The binder covers a broad surface of a bacterial RecJ-like phosphoesterase, spanning an acidic patch, a glycine-rich stretch of strand flanked by arginines, and a partly nonpolar helical edge.

Target sequence: MRGITVTGIPEAITKCISDNQRFVLLTHIHPDGDALGSMFGLADVLESLGKEVFCFVEEPVSQLYAFLPGASRASCDLDALHDFARQVQDKTAVIALDSGDDNRLGKYKDELLAITSLMVIDHHKSHKEYGVCRWVEPSRSSTGEMVYELAMALGVEISYSCAFHLYVAICTDTGSFRFDSTHPRTFEIAAKLLEAGVNPAEISCKIYDNYSVVRLKLLQLVLATLTLYAADQIACIHVTPDMFVASGAAAQDIEGFIDYPRSLQTVKVAVFIKEVQPGNISVSLRAKGECDVAEIAKMFNGGGHRNAAGFRFADKNLAEVRTEVLSVLSQDLGVQLDKTVG

Starting sequence of the 92-residue minibinder: MSLYSLLSKGAPPEDIFMYLFDHMFGVDVDIKISYNDDDDTYTVTINGEEKVMDEEEFYNYLLAADEVMQKEGLSLSEALELVFEYEEEKDN

Backbone model:
Amino acid sequence: MRGITVTGIPEAITKCISDNQRFVLLTHIHPDGDALGSMFGLADVLESLGKEVFCFVEEPVSQLYAFLPGASRASCDLDALHDFARQVQDKTAVIALDSGDDNRLGKYKDELLAITSLMVIDHHKSHKEYGVCRWVEPSRSSTGEMVYELAMALGVEISYSCAFHLYVAICTDTGSFRFDSTHPRTFEIAAKLLEAGVNPAEISCKIYDNYSVVRLKLLQLVLATLTLYAADQIACIHVTPDMFVASGAAAQDIEGFIDYPRSLQTVKVAVFIKEVQPGNISVSLRAKGECDVAEIAKMFNGGGHRNAAGFRFADKNLAEVRTEVLSVLSQDLGVQLDKTVG
Amino acid sequence: MSLYSLLSKGAPPEDIFMYLFDHMFGVDVDIKISYNDDDDTYTVTINGEEKVMDEEEFYNYLLAADEVMQKEGLSLSEALELVFEYEEEKDN
């Protein structure tokens, strides 16, 4: 009976929390919303139990996550961490959250692991064993769900701050409840977090409505190139070096642009022709249904997956590339290239 | 979302390849990556040299490239090339 909690949490986890007074919380380098939400959520839980907590990050929390209530409490100060842990070393625990591999703990890994025996709370499918006390649940949608279950097992009432952090973690890891990792328990937990005062619209705004103006200007220029063919079954967009100059955007700002033409109801294949630097043209294809765009990419000495593929041209201009790619697509789909929009 | 996050959360191959093609643009290195439906393997070809990987090998390859990107500040394409050339340095 005493060996396992009611929720199936390893007794060693709850004993570690019961037996210790100070906690150093860690996560992987370049932490995302699950990592930070889980870490700050656990910090809130531990503080509700009267514990002292040090949240360590290798670099300052990204501005993207500055909205988290816990962001200002995160510290990069390794000397302060050692001072914190040293005062009651035999009652200090170190907990790594949301890191499937100790090599992801950063350049201070060895110093962090030397403080005391490490406890690990993680949900990654690819988890590589590290730490002496591990709670790893690949079936969970988020480490944030696990922190919620731990709070319940410890009898902690979820504060607003904790609920905010855990909701961000869960929302991030499930793609706003769209990914296959989402389970009935995920929704039950989310409901409890809302009962604690979390506003889903506010969090959604902070997570997703954060695009830069220059990216949006680039998107406007790229979407203006949208052309539809073959009864709206083929959609083509492109980007040119002039558009980067005009918008002020960087090459990485084009991430996700192909999803706009792909999202059109009638579109079976979306084409994104990219000339980021003069003379170098890349083509991305995205398909819905039976078109195998990887086979099309092979015809252009490229590759990919059935629904997502790409290839390059070095000796042709954008118009030549568009004509050639569309010709091959029309033949493969058995359709006529009647321009319908654009 | 980072490549680490996509791989760690078990994103479907489609999403992984979209990430790759969104970040492999305008490069001087000839990189091809293909998924083989018949046996669930991945073929990576860099500058004419080809390697065939199973899913675990491919995910570990991409994880290593992401680690190099983060630690060295390299582009995805530079990291993919570097890791492809230094397999022994990444052994466990």

All structures here are computed, and every outcome is a prediction drawn from a modelled interface, not a measurement. Each round mutates the parent sequence, the best binder so far.

## Round 1

Glutamate 14, in the binder's second helix, forms salt bridges with target Arg262 and Arg286; loop valine 27 hydrogen-bonds through its backbone to target Arg312. How does mutating glutamate 14 to aspartate and valine 27 to phenylalanine fare against the parent sequence?

Prediction: It fares better, and both mutations are kept.

Asp14 trades the salt bridges for hydrogen bonds to target Arg286, His305 and Asn307. Phe27 lies against target Asn280, Ile281, Ser282 and Arg312, plausibly covering surface that valine cannot reach. Either mutation could be responsible.

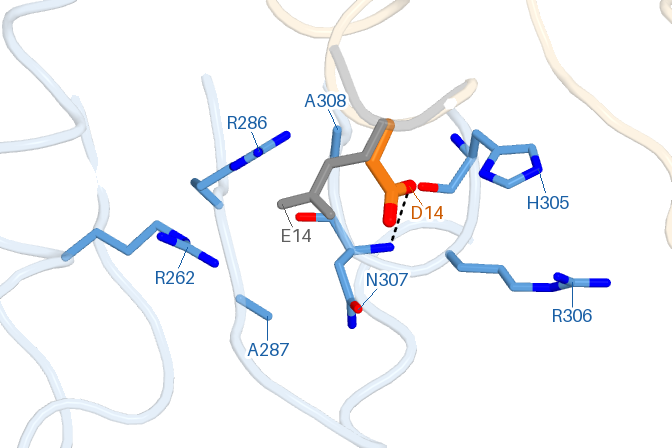
Glutamate 14 to aspartate, with the old side chain gray, the new one orange, and target residues, including Arg286 and His305, blue. Dashes in these pictures mark polar contacts in a single prediction; the text counts only contacts that most of the models share.

## Round 2

Aspartate 14 holds those hydrogen bonds, while glutamate 67, in the third helix, grazes target Asn103 and Arg104. Would you expect aspartate 14 to glutamate with glutamate 67 to leucine to help engagement?

Prediction: No, engagement seems unaffected, so the parent stays.

Glu14 loses the hydrogen bonds, while Leu67 settles against both target residues. The changes may cancel, or neither may matter much.

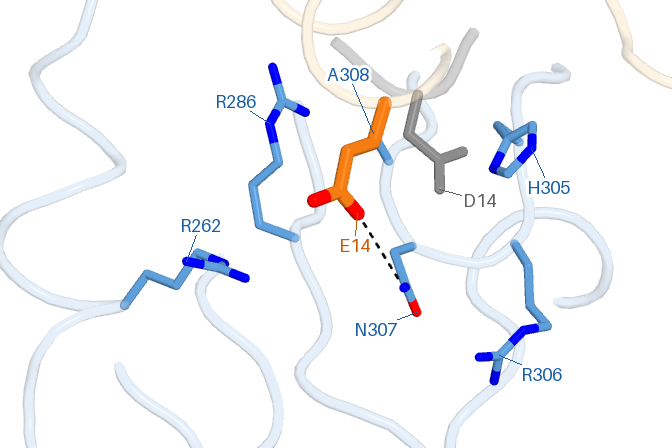
Aspartate 14 to glutamate, near target Arg286, His305 and Asn307.

## Round 3

First-helix lysine 9 pairs with target Asp32 and Asp173, second-helix methionine 18 rests on target Ile258, Arg286 and Ala308, and loop valine 29's backbone bonds to target Arg312. Where does a variant with lysine 9 to arginine, methionine 18 to glutamine and valine 29 to isoleucine land?

Prediction: Above the parent, which it replaces.

Arg9 keeps both salt bridges and adds contacts with target Thr172, Phe179 and Ser181. Gln18 hydrogen-bonds to target Asp259 and Arg286, while Ile29 retains the backbone bond. Arginine's broad charged tip and glutamine's amide probably suit these polar surroundings, though neither is tested alone.

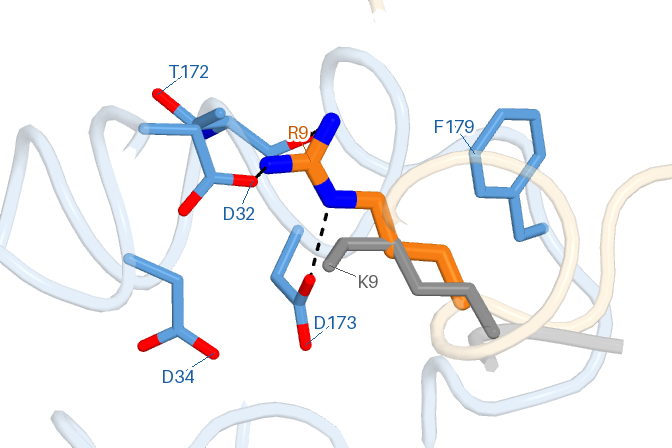
Lysine 9 to arginine, near target Asp32, Asp173 and Phe179.

## Round 4

Arginine 9 occupies the target's acidic patch, and the next residue, loop glycine 10, has no steady contact. Would arginine 9 to lysine with glycine 10 to arginine be a step backward?

Prediction: Yes, binding worsens sharply, and both are discarded.

No reliable bound arrangement emerges. Earlier designs accommodate Lys9, so suspicion falls on position 10, where glycine may permit a turn between helices.

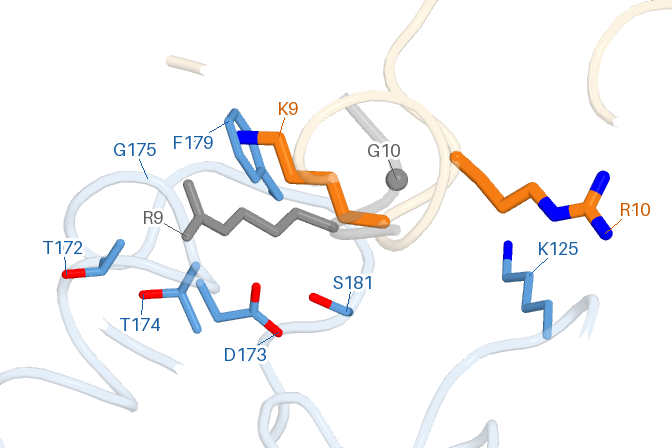
Arginine 9 to lysine and glycine 10 to arginine, overlaid on the parent's pose near target Asp173 and Phe179.

## Round 5

First-helix tyrosine 4 touches target His28, Arg104 and His124 and hydrogen-bonds to the backbone of target Asp98 and Gly100. Aspartate 14 bonds to target Arg286, His305 and Asn307. How do tyrosine 4 to methionine and aspartate 14 to asparagine fare together?

Prediction: They fare worse and are dropped.

Met4 touches only target His28 and His30, whereas Asn14 still forms hydrogen bonds. Losing tyrosine's ring and hydroxyl seems the likelier cost.

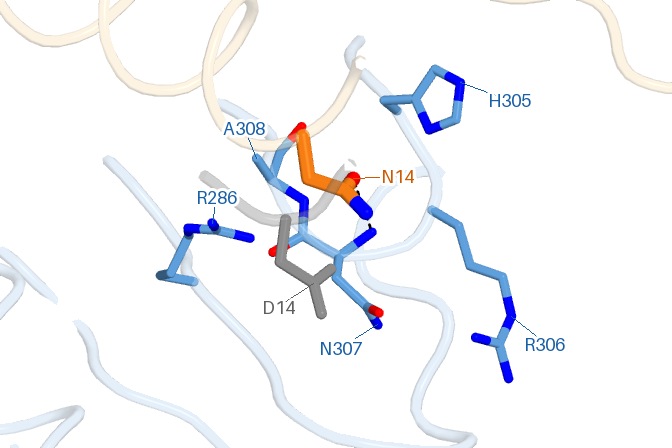
Aspartate 14 to asparagine, near target His305, Asn307 and Ala308.

## Round 6

Glycine 10 has no steady partner, second-helix aspartate 22 touches target Glu255 and bonds to target Gly256's backbone, and glutamate 67 sits near like-charged target Asp101. Should glycine 10 to valine, aspartate 22 to leucine and glutamate 67 to aspartate help?

Prediction: No, they should greatly hinder engagement; the parent stands.

The binder has no dependable placement. Leucine's side chain cannot hydrogen-bond, and valine may strain the turn, but the cause remains unresolved.

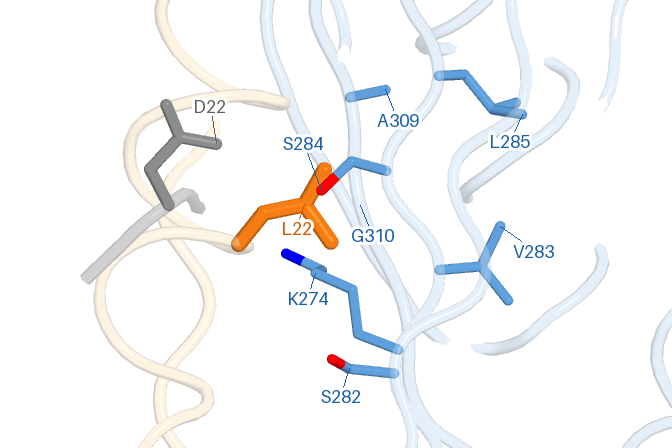
Aspartate 22 to leucine, overlaid on the parent's pose near target Lys274 and Ser284.

## Round 7

Aspartate 14 bonds to target Arg286, His305 and Asn307, and third-helix glutamine 70 to target His30. Where does aspartate 14 to alanine with glutamine 70 to tyrosine land?

Prediction: On par with the parent, which is retained.

Ala14 only brushes the target, while Tyr70 lies against target His30 and Glu59. Asp14's bonds appear dispensable, unless the new ring compensates for them.

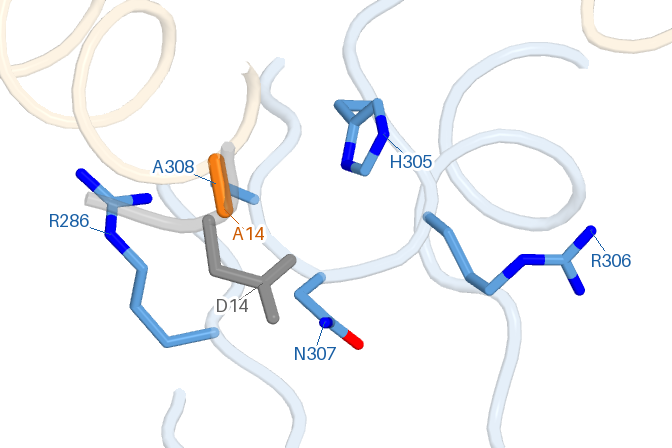
Aspartate 14 to alanine, near target His305 and Asn307.

## Round 8

Aspartate 22 bonds to the backbone of target Gly256, and isoleucine 29's backbone to target Arg312. Would aspartate 22 to glutamate with isoleucine 29 to valine set the binder back?

Prediction: Yes, binding worsens greatly, so neither is kept.

The complex cannot be placed with confidence. Val29 is tolerated in earlier designs, which points toward Glu22: its extra length may spoil a close fit beside acidic target Glu255.

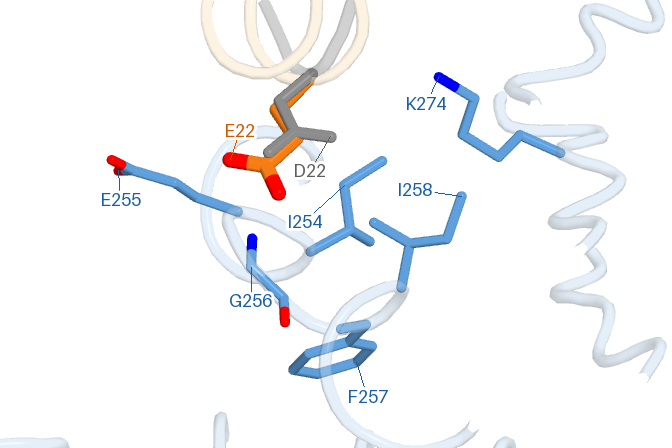
Aspartate 22 to glutamate, overlaid on the parent's pose near target Glu255 and Gly256.

## Round 9

Arginine 9 pairs with target Asp32 and Asp173, second-helix phenylalanine 17 covers target Gly304 and His305, and third-helix aspartate 66 pairs with target Arg104. How does a variant with arginine 9 to glutamate, phenylalanine 17 to valine and aspartate 66 to leucine fare?

Prediction: It fares far worse and is set aside.

Glu9 brings negative charge to both target aspartates, Val17 loses target His305, and Leu66 finds no steady partner. Repulsion and lost salt bridges probably both contribute.

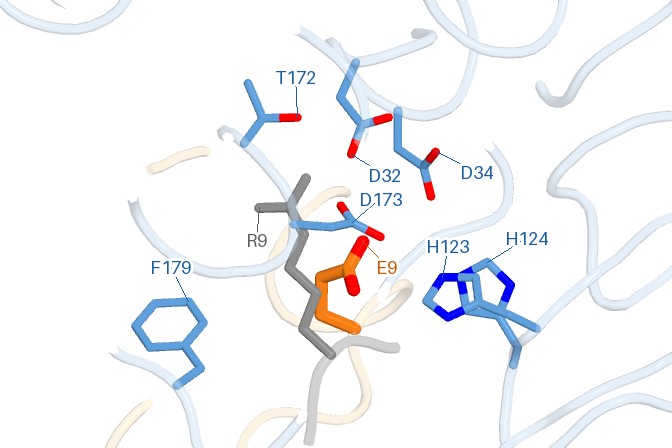
Arginine 9 to glutamate, near target Asp32 and Asp173.

## Round 10

Arginine 9 again bridges the target's two aspartates, and aspartate 14 bonds to target His305 and Asn307. Would you expect arginine 9 to histidine with aspartate 14 to glutamate to help?

Prediction: No, they should hinder engagement, and the parent remains.

His9 touches target His123 and hydrogen-bonds to target Asp173 but forms no salt bridge; Glu14 rests on target Arg286 and Asn307. Given round 2, the shorter, mostly neutral histidine is the likelier cause.

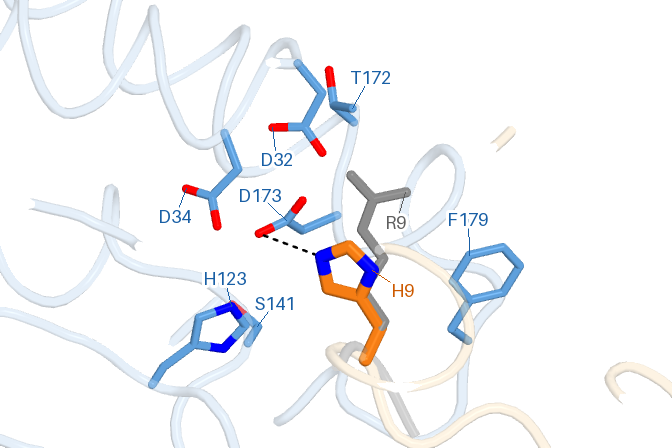
Arginine 9 to histidine, near target His123 and Asp173.

## Round 11

Terminal methionine 1 grazes target Glu255, while second-helix phenylalanine 21 lies across target Gly304, Ala309 and Gly310. Where does methionine 1 to leucine with phenylalanine 21 to valine land?

Prediction: Far below the parent, which stays.

No trustworthy binding pose appears. Target glycines leave a flat surface that a ring can cover, so the smaller Val21 probably leaves a gap, although Leu1 is not ruled out.

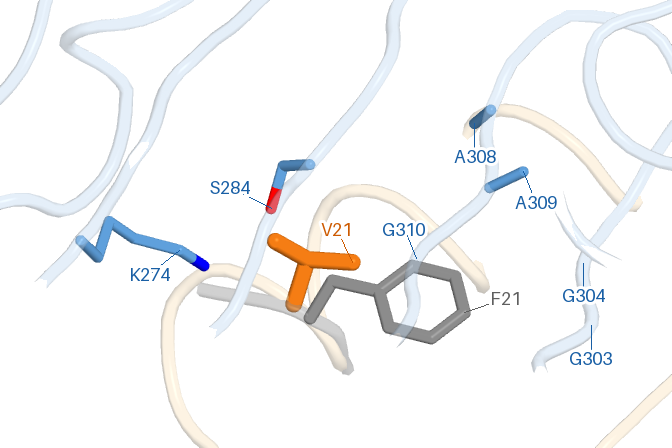
Phenylalanine 21 to valine, overlaid on the parent's pose near target Gly304, Ala309 and Gly310.

## Round 12

In the third helix, asparagine 60 skims target Ser126, glutamate 67 neighbours target Asp101, and lysine 71 bonds to target Asn103's backbone. Would asparagine 60 to proline, glutamate 67 to glutamine and lysine 71 to asparagine be a step backward?

Prediction: Yes, binding worsens severely; none is kept.

The bound position becomes uncertain. Proline lacks the backbone hydrogen a helix needs, so distortion may outweigh any relief of charge repulsion.

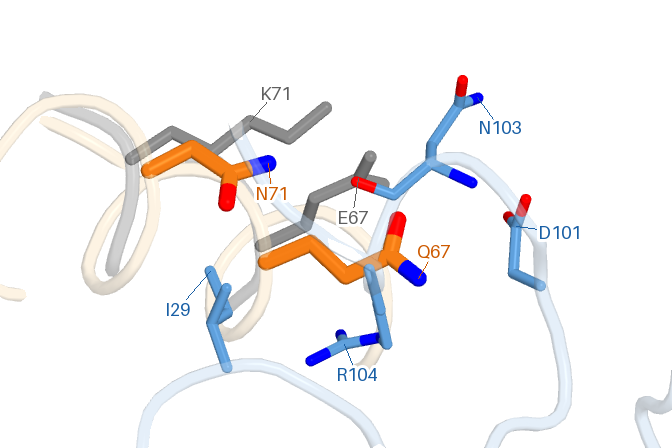
Glutamate 67 to glutamine and lysine 71 to asparagine, overlaid on the parent's pose near target Asp101 and Asn103.

## Round 13

Glutamine 18 bonds to target Asp259 and Arg286, phenylalanine 27 covers target Asn280 to Ser282, and strand serine 34 grazes target Gly302 to Gly304. How do glutamine 18 to tyrosine, phenylalanine 27 to valine and serine 34 to tyrosine fare?

Prediction: They fare far worse, leaving the parent in place.

Tyr18 still bonds to target Asp259 and Tyr34 reaches target Lys298, but Val27 keeps only a backbone bond to target Asn280. Binder Arg9 also loses target Asp32, suggesting that the redistributed bulk shifts the binder.

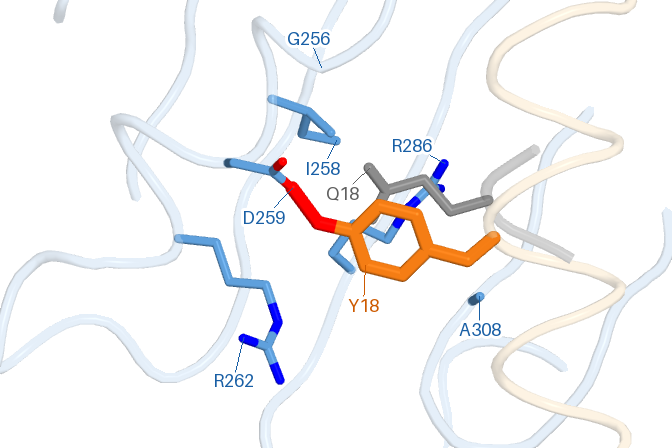
Glutamine 18 to tyrosine, near target Asp259 and Arg286.

## Round 14

Loop glycine 26 bonds through its backbone to target Arg312, which fourth-helix serine 77 only brushes. Should glycine 26 to leucine with serine 77 to aspartate help engagement?

Prediction: Yes, it should help, and this variant becomes the parent.

Both new residues merely graze target Arg312, so contacts do not explain the gain. A stiffer loop or longer-range charge attraction is possible.

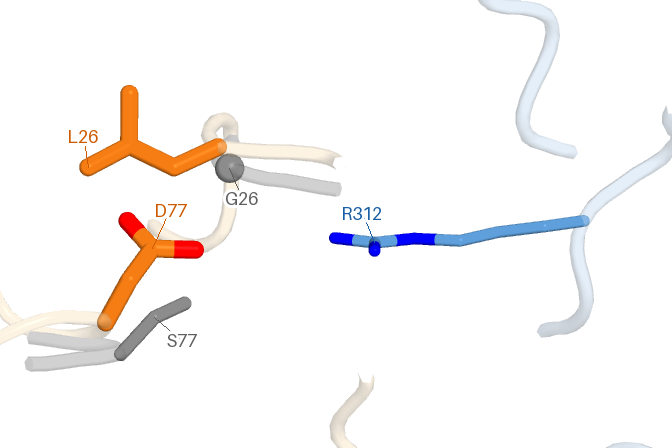
Glycine 26 to leucine and serine 77 to aspartate, near target Arg312.

## Round 15

Aspartate 14 bonds to target Arg286, His305 and Asn307, phenylalanine 27 rests on target Asn280 to Ser282 and Arg312, and aspartate 77 skims that arginine. Where does aspartate 14 to glutamine with phenylalanine 27 to glutamine and aspartate 77 to tyrosine land?

Prediction: Far below the parent, so all are dropped.

Gln14 only touches target Asn307, Gln27 makes just a backbone bond to target Arg312, and Tyr77 has no steady contact. Binder Arg9 and Asp15 lose salt bridges too. As in round 13, removing the ring at 27 plausibly contributes.

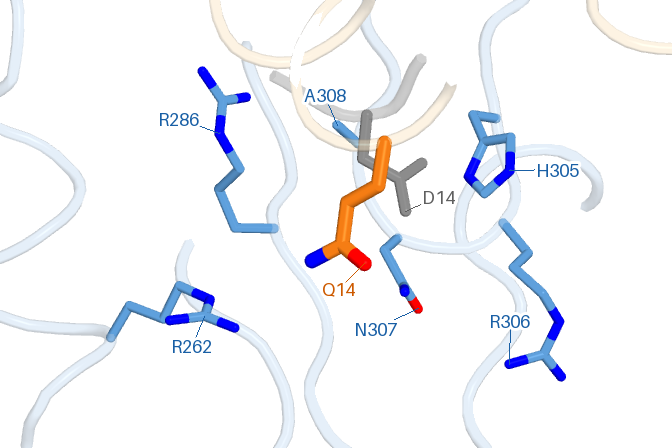
Aspartate 14 to glutamine, near target Arg286 and Asn307.

## What the target wants

The best design comes from round 14, includes the mutations of rounds 1 and 3, and is predicted to bind far better than the start.

Final sequence: MSLYSLLSRGAPPDDIFQYLFDHMFLFDIDIKISYNDDDDTYTVTINGEEKVMDEEEFYNYLLAADEVMQKEGLSLDEALELVFEYEEEKDN

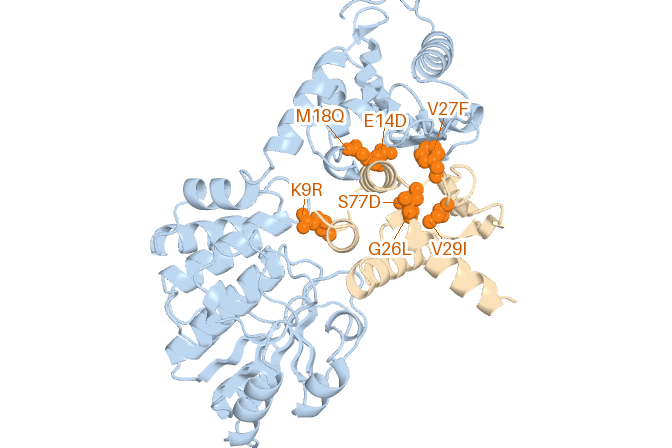
The final complex, with the target pale blue, the binder pale orange and side chains that differ from the start as orange spheres.

Although mutations are never tested singly, the predictions favor arginine at binder position 9, facing target Asp173, and aromatic rings at 4, 17, 21 and 27, the middle two covering the target's glycine-rich stretch. They also favor glutamine at 18, between target Asp259 and Arg286, and a short aspartate at 22. Throughout the accepted designs, the backbone of binder Ile33 and Tyr35 pairs with target Gly304, while binder Asp15 and Asp66 pair with target Arg286 and Arg104.

Position 14 appears more forgiving, and Leu26 with Asp77 is favored for unclear reasons. The predictions argue against replacing Gly10 or Asp22, removing the aromatic rings, placing an acid or histidine at 9, or putting proline in the third helix.